# Fitting a minibinder to a bacterial ArsR-type domain

How can a small protein cover an exposed aromatic ring while accommodating the polar and positively charged groups around it? That was the problem posed by this largely helical site on a bacterial HTH arsR-type domain-containing protein. All structures and binding effects described here were computed, and none was measured.

Target sequence: MNKEMATKVFESLASGIRLDVWRLLVKAGLEGRVAGELASELDIAPNTLSFHLKAMLNTGLLSVEQEGRFLRYRANIPLMLDVIAYLTEECCAGHPEACGVMRAESACSPHVLPAQPCCTKE

Starting minibinder, 91 residues: SPAYNRLLAILDRHGFAAEFENFVRDFDVYIAEEGAEDVYDTEESGQTPEEFAEDFAEAFLEEFAEDLSPEEFEEAYENFVAVILERLAAQ

Computed backbone of the complex, before any changes:
Amino acid sequence: MNKEMATKVFESLASGIRLDVWRLLVKAGLEGRVAGELASELDIAPNTLSFHLKAMLNTGLLSVEQEGRFLRYRANIPLMLDVIAYLTEECCAGHPEACGVMRAESACSPHVLPAQPCCTKE
Amino acid sequence: SPAYNRLLAILDRHGFAAEFENFVRDFDVYIAEEGAEDVYDTEESGQTPEEFAEDFAEAFLEEFAEDLSPEEFEEAYENFVAVILERLAAQ
């Protein structure tokens, strides 16, 4: 993960529709969702959704698998974890315990998202 | 294009120029990869180019509706539809 890759991820997600797609696919987990389910849930035209799904595929935010006549989409959660790691690497100015406290009290606590390497690595 | 410039001017006044420019870049890539006719006349949902463009204008501008006056919104909608149609026709 580097600055250029992270910038592309943020540019792609600077869209309400794309954030909604991401959230729905995160909730779907490993099963993912077919395009028709996403269009219905978001109440948008299928052809409009196809544009957004393609843009998100091109950024690497999603993966797609063909299941007969249907396309099944999944969130690339490892990519998002790499973005979070990039943003938080070398945090806290040499005070990793402060980072741990802030995370433990946040909505992104170890109970929600298990340990990541950012605050515990050299 | 006059429609592109008018829409950009409206959106830029409210700080949304980057979102619009990103959309257009993604849209151009999309129609180049899929084929301009194939993006609206699909097996799943056959549309006219006009119906397709209207859906995009509505979906994109809904996010900014509270920031635009009714007059700005109407002008942005009309120019957004024109921008989409121009780009489909250029292929």
């Amino acid at each position: 993960m580097n600055k250029e890759m992270a910038t592309k991820v943020f540019e792609s997600l600077a869209s309400g529709i794309r954030l909604d797609v991401w959230r729905l696919l995160v909730k779907a987990g490993l099963e993912g969702r077919v395009a028709g389910e996403l269009a219905s849930e978001l109440d948008i035209a299928p052809n409009t959704l196809s544009f957004h799904l393609k843009a998100m595929l091109n950024t690497g935010l999603l993966s797609v698998e063909q299941e007969g006549r249907f396309l099944r989409y999944r969130a690339n959660i490892p990519l998002m974890l790499d973005v979070i790691a990039y943003l938080t690497e070398e945090c806290c100015a040499g005070h990793p315990e402060a980072c741990g406290v802030m995370r433990a009290e946040s909505a992104c606590s170890p109970h929600v998202l298990p340990a990541q390497p950012c605050c515990t690595k050299e | 294009s006059p429609a592109y410039n008018r829409l950009l001017a409206i959106l830029d006044r409210h700080g949304f120029a980057a979102e619009f420019e990103n959309f257009v870049r993604d849209f151009d890539v999309y129609i180049a990869e899929e084929g301009a006719e194939d993006v609206y006349d699909t097996e799943e949902s056959g549309q006219t180019p006009e119906e397709f463009a209207e859906d995009f204008a509505e979906a994109f501008l809904e996010e900014f509706a509270e920031d635009l006056s009714p007059e700005e919104f109407e002008e942005a909608y009309e120019n957004f539809v024109a921008v989409i149609l121009e780009r489909l026709a250029a292929q």

Each variant made one change to the binder and was compared with the reference, meaning the best design up to that point.

## 1. Glutamate 19 to arginine

Glu19, in the binder's second helix, only grazed target Ala14. With arginine there, predicted affinity rose, and the variant became the reference.

Arg19 made equally little contact, so the local picture did not explain the gain. Elsewhere, binder Tyr30 gained a hydrogen bond to target Ser50 and packing increased, while the binder's backbone lost hydrogen bonds to target Asn47.

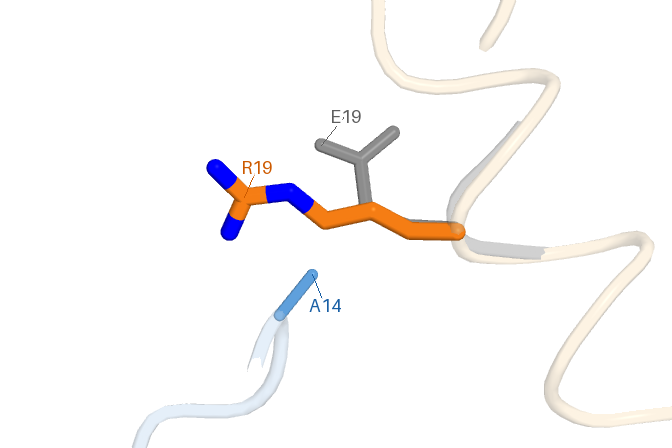
Glutamate 19 to arginine near target Ala14, with the old side chain gray, the new one orange and the target blue. Throughout, dashed lines are the polar contacts of just the one model drawn; only those that persist from model to model count as bonds in the text.

## 2. Aspartate 26 to isoleucine

In helix 2, Asp26 formed a salt bridge with target Arg18 and lay against target Phe51 and Ala55. Isoleucine left predicted binding about the same and was not kept.

Ile26 retained only the Phe51 contact. New hydrogen bonds elsewhere, to target Glu11 and Asn47, may have offset the missing salt bridge.

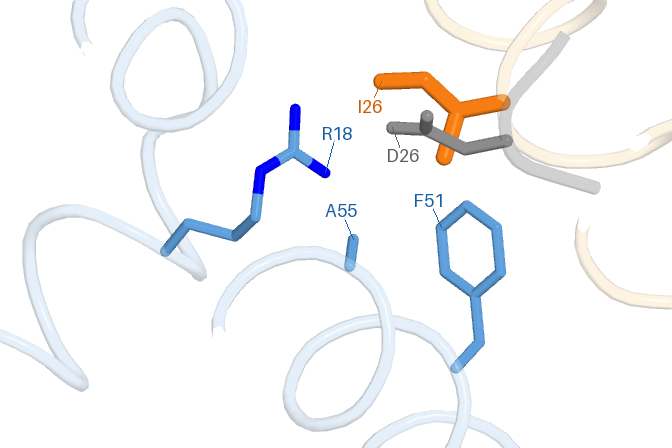
Aspartate 26 to isoleucine, with target Arg18, Phe51 and Ala55.

## 3. Arginine 19 to lysine

Arg19, which just reached target Ala14, was exchanged for another positive residue, lysine. Predicted affinity fell, so arginine stayed.

Lys19 actually packed more fully against Ala14. Positive charge alone therefore seemed insufficient; arginine's broad guanidinium group may have mattered, though the contacts did not show how.

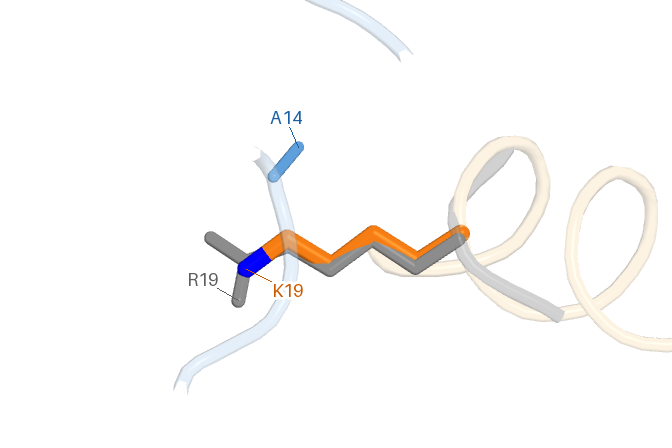
Arginine 19 to lysine, beside target Ala14.

## 4. Tyrosine 30 to leucine

Tyr30, in helix 2, rested against target Ser50, Phe51 and Lys54 and hydrogen-bonded to the serine. Predicted affinity held steady with leucine, and the reference stood.

Leu30 lost Ser50 but still covered Phe51 and Lys54. Amid other contact shifts, a smaller hydrophobic side chain apparently sufficed.

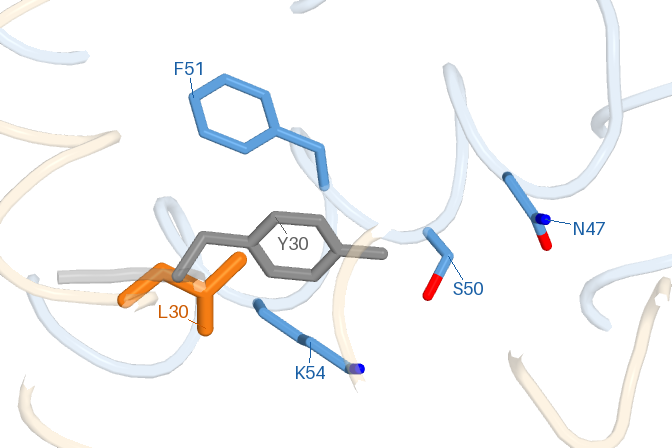
Tyrosine 30 to leucine, with target Asn47, Ser50, Phe51 and Lys54.

## 5. Glutamate 33 to alanine

Further along helix 2, Glu33 met target Lys54 through packing and a salt bridge. Trimming it to alanine made little predicted difference and was not carried forward.

Ala33 had no lasting target contact. The salt bridge may have been worth little, as is common where water competes for charged groups.

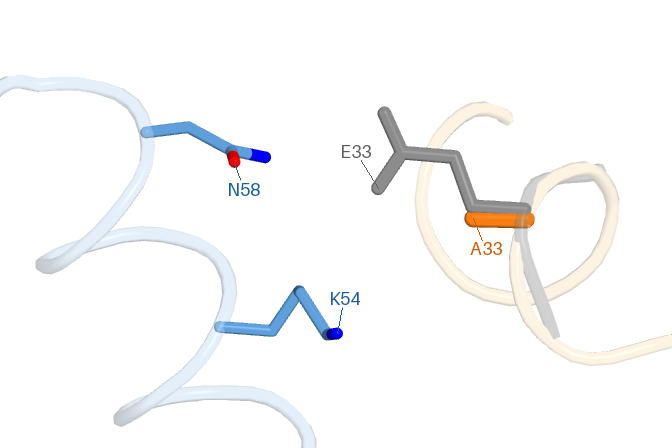
Glutamate 33 to alanine, near target Lys54 and Asn58.

## 6. Glycine 46 to proline

Gly46 sat in a binder loop, with no persistent target contact. Proline brought a predicted gain and entered the reference.

Pro46 did not engage the target either, but binder Thr42 and the backbone of binder Tyr40 gained hydrogen bonds to target Asn47, while some other contacts lapsed. Proline restricts backbone motion, so it may have steadied the loop around that asparagine.

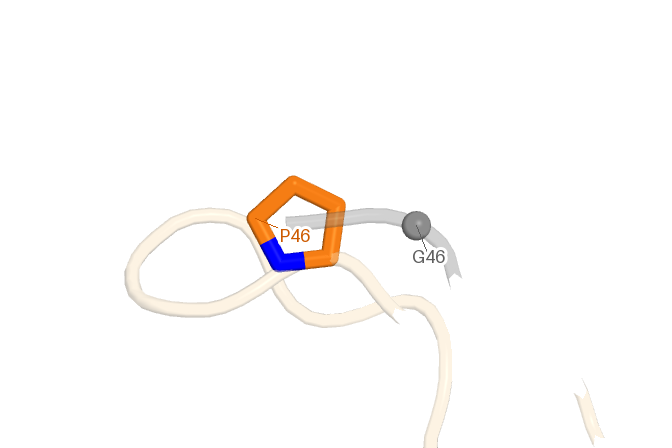
Glycine 46 to proline, with no target residue near enough to draw.

## 7. Alanine 3 to histidine

Ala3, in helix 1, had no regular partner on the target. Predicted binding was essentially unchanged by histidine, and alanine remained.

His3 found no partner either, probably because this position lay outside the interface.

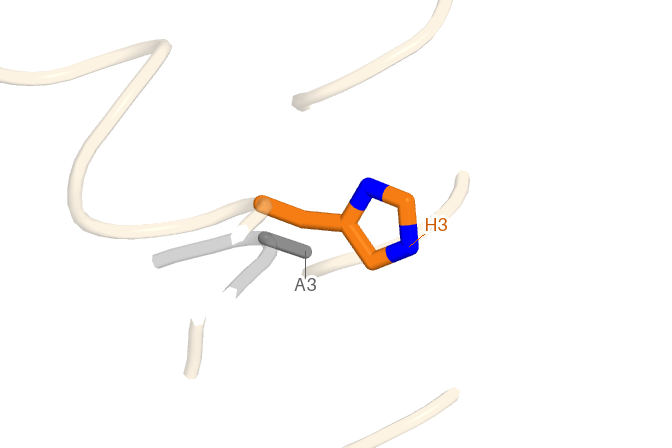
Alanine 3 to histidine, with no target residue within drawing range.

## 8. Glutamate 33 to glutamine

In the current reference, Glu33 paired with target Lys54 and hydrogen-bonded to target Asn58. Its neutral counterpart, glutamine, produced neither a predicted gain nor a loss and was set aside.

Gln33 kept the hydrogen bond without the salt bridge. As with alanine, the charge appeared dispensable.

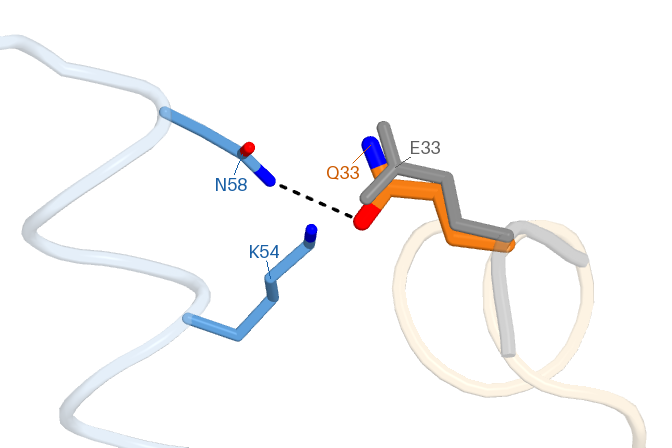
Glutamate 33 to glutamine, with target Lys54 and Asn58.

## 9. Tyrosine 30 to proline

Tyr30, still lying across target Ser50, Phe51 and Lys54, was replaced with proline. Predicted binding was far weaker, and tyrosine was retained.

The variant could not be placed reliably on the target. Since leucine had been tolerated, the likely cause was damage to helix 2: proline lacks the amide hydrogen that helical hydrogen bonding requires.

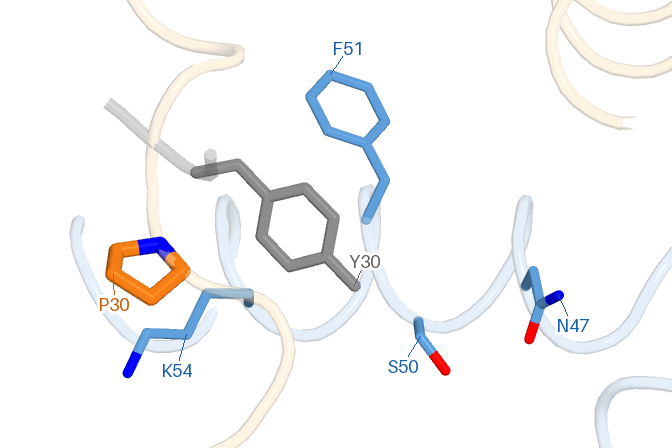
Tyrosine 30 to proline, laid onto the reference's pose, with target Asn47, Ser50, Phe51 and Lys54.

## 10. Aspartate 55 to tyrosine

Asp55, in helix 4, sat against target Ala45. Tyrosine caused a large predicted loss and was discarded.

Tyr55 made no sustained target contact, and binder Tyr40 and Thr42 lost their hydrogen bonds to target Asn47, although others formed. The bulky ring may have fitted poorly, shifting the neighboring interface.

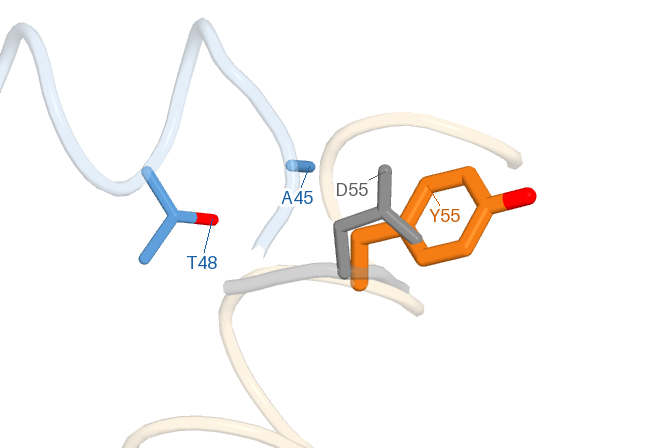
Aspartate 55 to tyrosine, near target Ala45 and Thr48.

## 11. Phenylalanine 56 to methionine

Also in helix 4, Phe56 packed against target Thr48 and Phe51. Methionine was predicted to boost binding, and this variant became the reference.

Met56 touched the same residues, while binder Glu34 lost its salt bridge to target Lys54. A flexible hydrophobic chain may have fitted better than a rigid ring, but the contacts alone did not establish this.

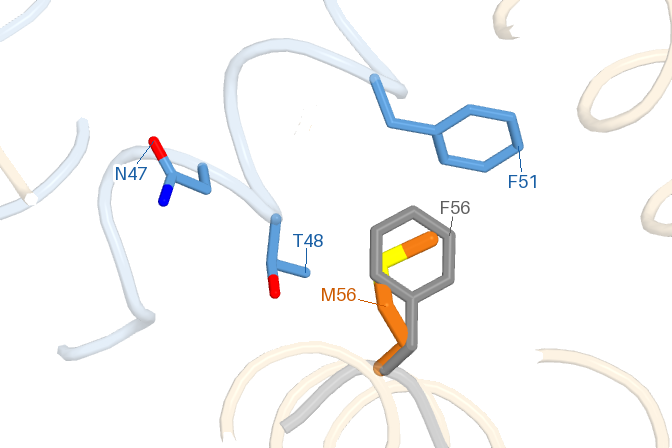
Phenylalanine 56 to methionine, with target Asn47, Thr48 and Phe51.

## 12. Phenylalanine 27 to glutamate

From helix 2, Phe27 leaned on target Phe51. Predicted affinity fell sharply with glutamate, so phenylalanine stayed.

No dependable model of the bound variant emerged. A carboxylate in this hydrophobic cluster would probably be costly to bury, and might also unsettle the binder's fold.

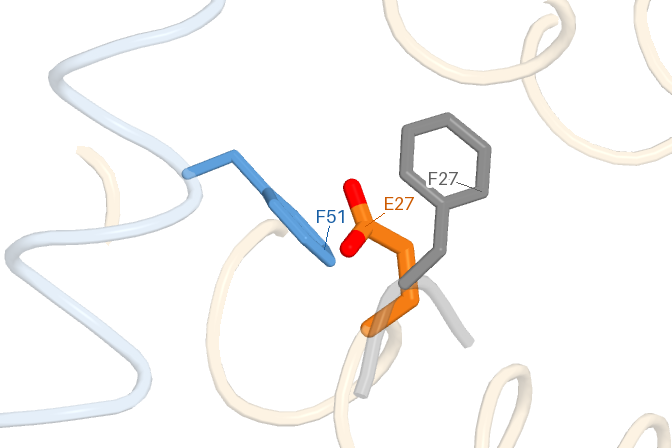
Phenylalanine 27 to glutamate, beside target Phe51.

## 13. Phenylalanine 23 to leucine

One helical turn earlier, Phe23 also touched target Phe51. The leucine variant roughly matched the reference in predicted affinity and did not replace it.

Leu23 preserved that contact, although binder Arg19 no longer packed against target Ala14. Hydrophobic character seemed to be enough at position 23.

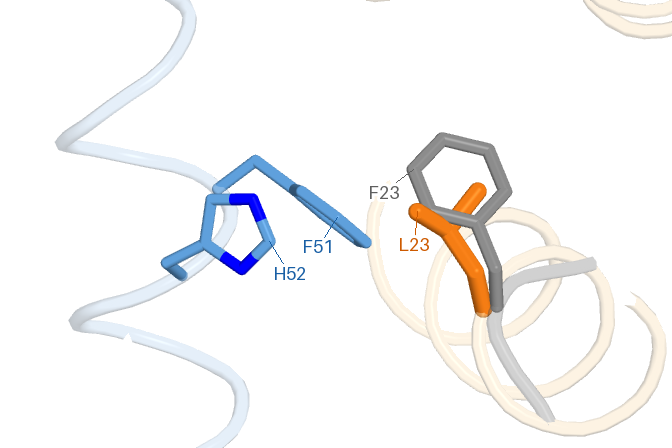
Phenylalanine 23 to leucine, with target Phe51 and His52.

## 14. Tyrosine 30 to phenylalanine

Changing Tyr30 to phenylalanine removed the hydroxyl from the ring covering target Ser50, Phe51 and Lys54. Predicted binding stayed level, and the change was not adopted.

Phe30 covered the same residues. Together with the leucine result, this suggested that nonpolar packing mattered more than the hydroxyl.

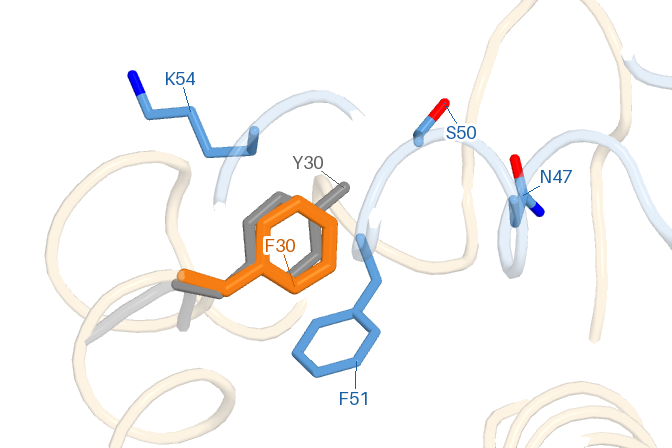
Tyrosine 30 to phenylalanine, with target Asn47, Ser50, Phe51 and Lys54.

## 15. Glutamate 63 to aspartate

Glu63, in helix 4, hydrogen-bonded to the backbone of target Gly16. Shortening it to aspartate hardly moved predicted affinity, and glutamate remained.

Asp63 made the same bond, so either length apparently brought a carboxylate within reach.

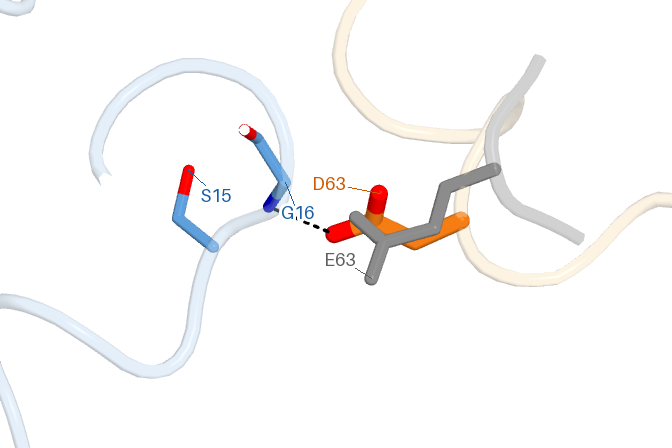
Glutamate 63 to aspartate, near target Ser15 and Gly16.

## 16. Tyrosine 40 to phenylalanine

Tyr40, in helix 3, used its backbone to hydrogen-bond with target Asn47. Phenylalanine gave comparable predicted binding, leaving the reference in place.

Phe40 kept the bond, which did not involve the hydroxyl. Binder Glu34 regained its salt bridge to target Lys54 without evident benefit.

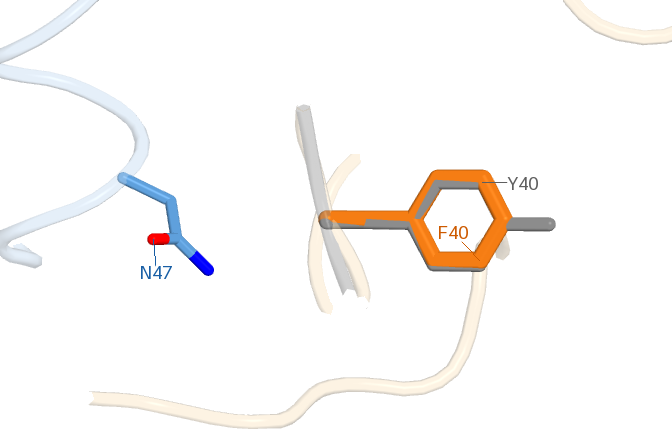
Tyrosine 40 to phenylalanine, beside target Asn47.

## 17. Asparagine 22 to histidine

Asn22, in helix 2, lightly brushed target Glu11. Histidine had no appreciable effect on predicted affinity and was not retained.

His22 packed against Glu11 and hydrogen-bonded to its backbone, and binder Arg25 formed a salt bridge with the same glutamate. The cost of displacing water, or the lost packing between binder Arg19 and target Ala14, may have cancelled these additions.

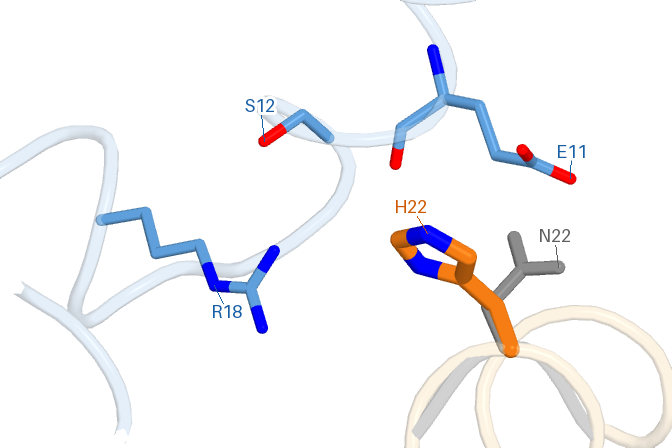
Asparagine 22 to histidine, with target Glu11, Ser12 and Arg18.

## What the predictions favor at this site

The best design was variant 11, which combined glutamate 19 to arginine, glycine 46 to proline and phenylalanine 56 to methionine. Its predicted binding was far stronger than that of the starting design, and its interface was modelled with confidence.

Final sequence: SPAYNRLLAILDRHGFAARFENFVRDFDVYIAEEGAEDVYDTEESPQTPEEFAEDMAEAFLEEFAEDLSPEEFEEAYENFVAVILERLAAQ

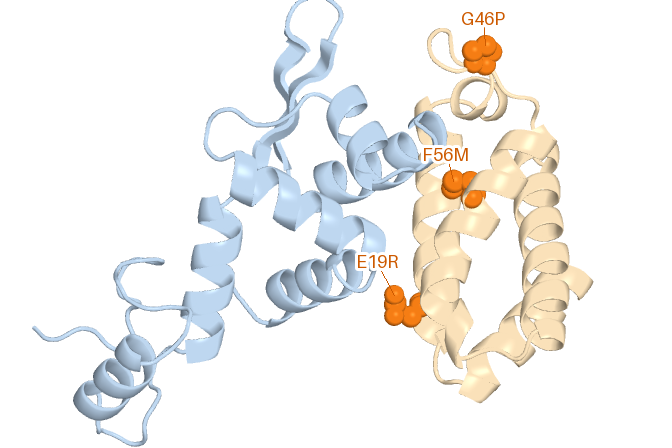
The final complex, with the target pale blue, the binder pale orange and the side chains that differ from the start as orange spheres.

The predictions favored a hydrophobic cluster around target Phe51, supplied by binder positions 23, 27, 30 and 56. These did not all need rings: leucine was tolerated at 23 or 30, and methionine was preferred to phenylalanine at 56.

Beside that cluster, the final model surrounded target Asn47 with hydrogen bonds from binder Thr42, Gln47 and the backbone at positions 40 and 45, with proline favored over glycine at 46. Elsewhere on the binder, arginine outranked glutamate and lysine at 19, and either acidic residue served at 63. The salt bridges from binder positions 26, 33 and 34 each appeared dispensable, and extra polar contacts at target Glu11 brought no predicted gain.

The predictions argued most strongly against placing a negative charge at binder position 27, a proline within the helix at 30, or a bulky tyrosine in place of the small aspartate at 55.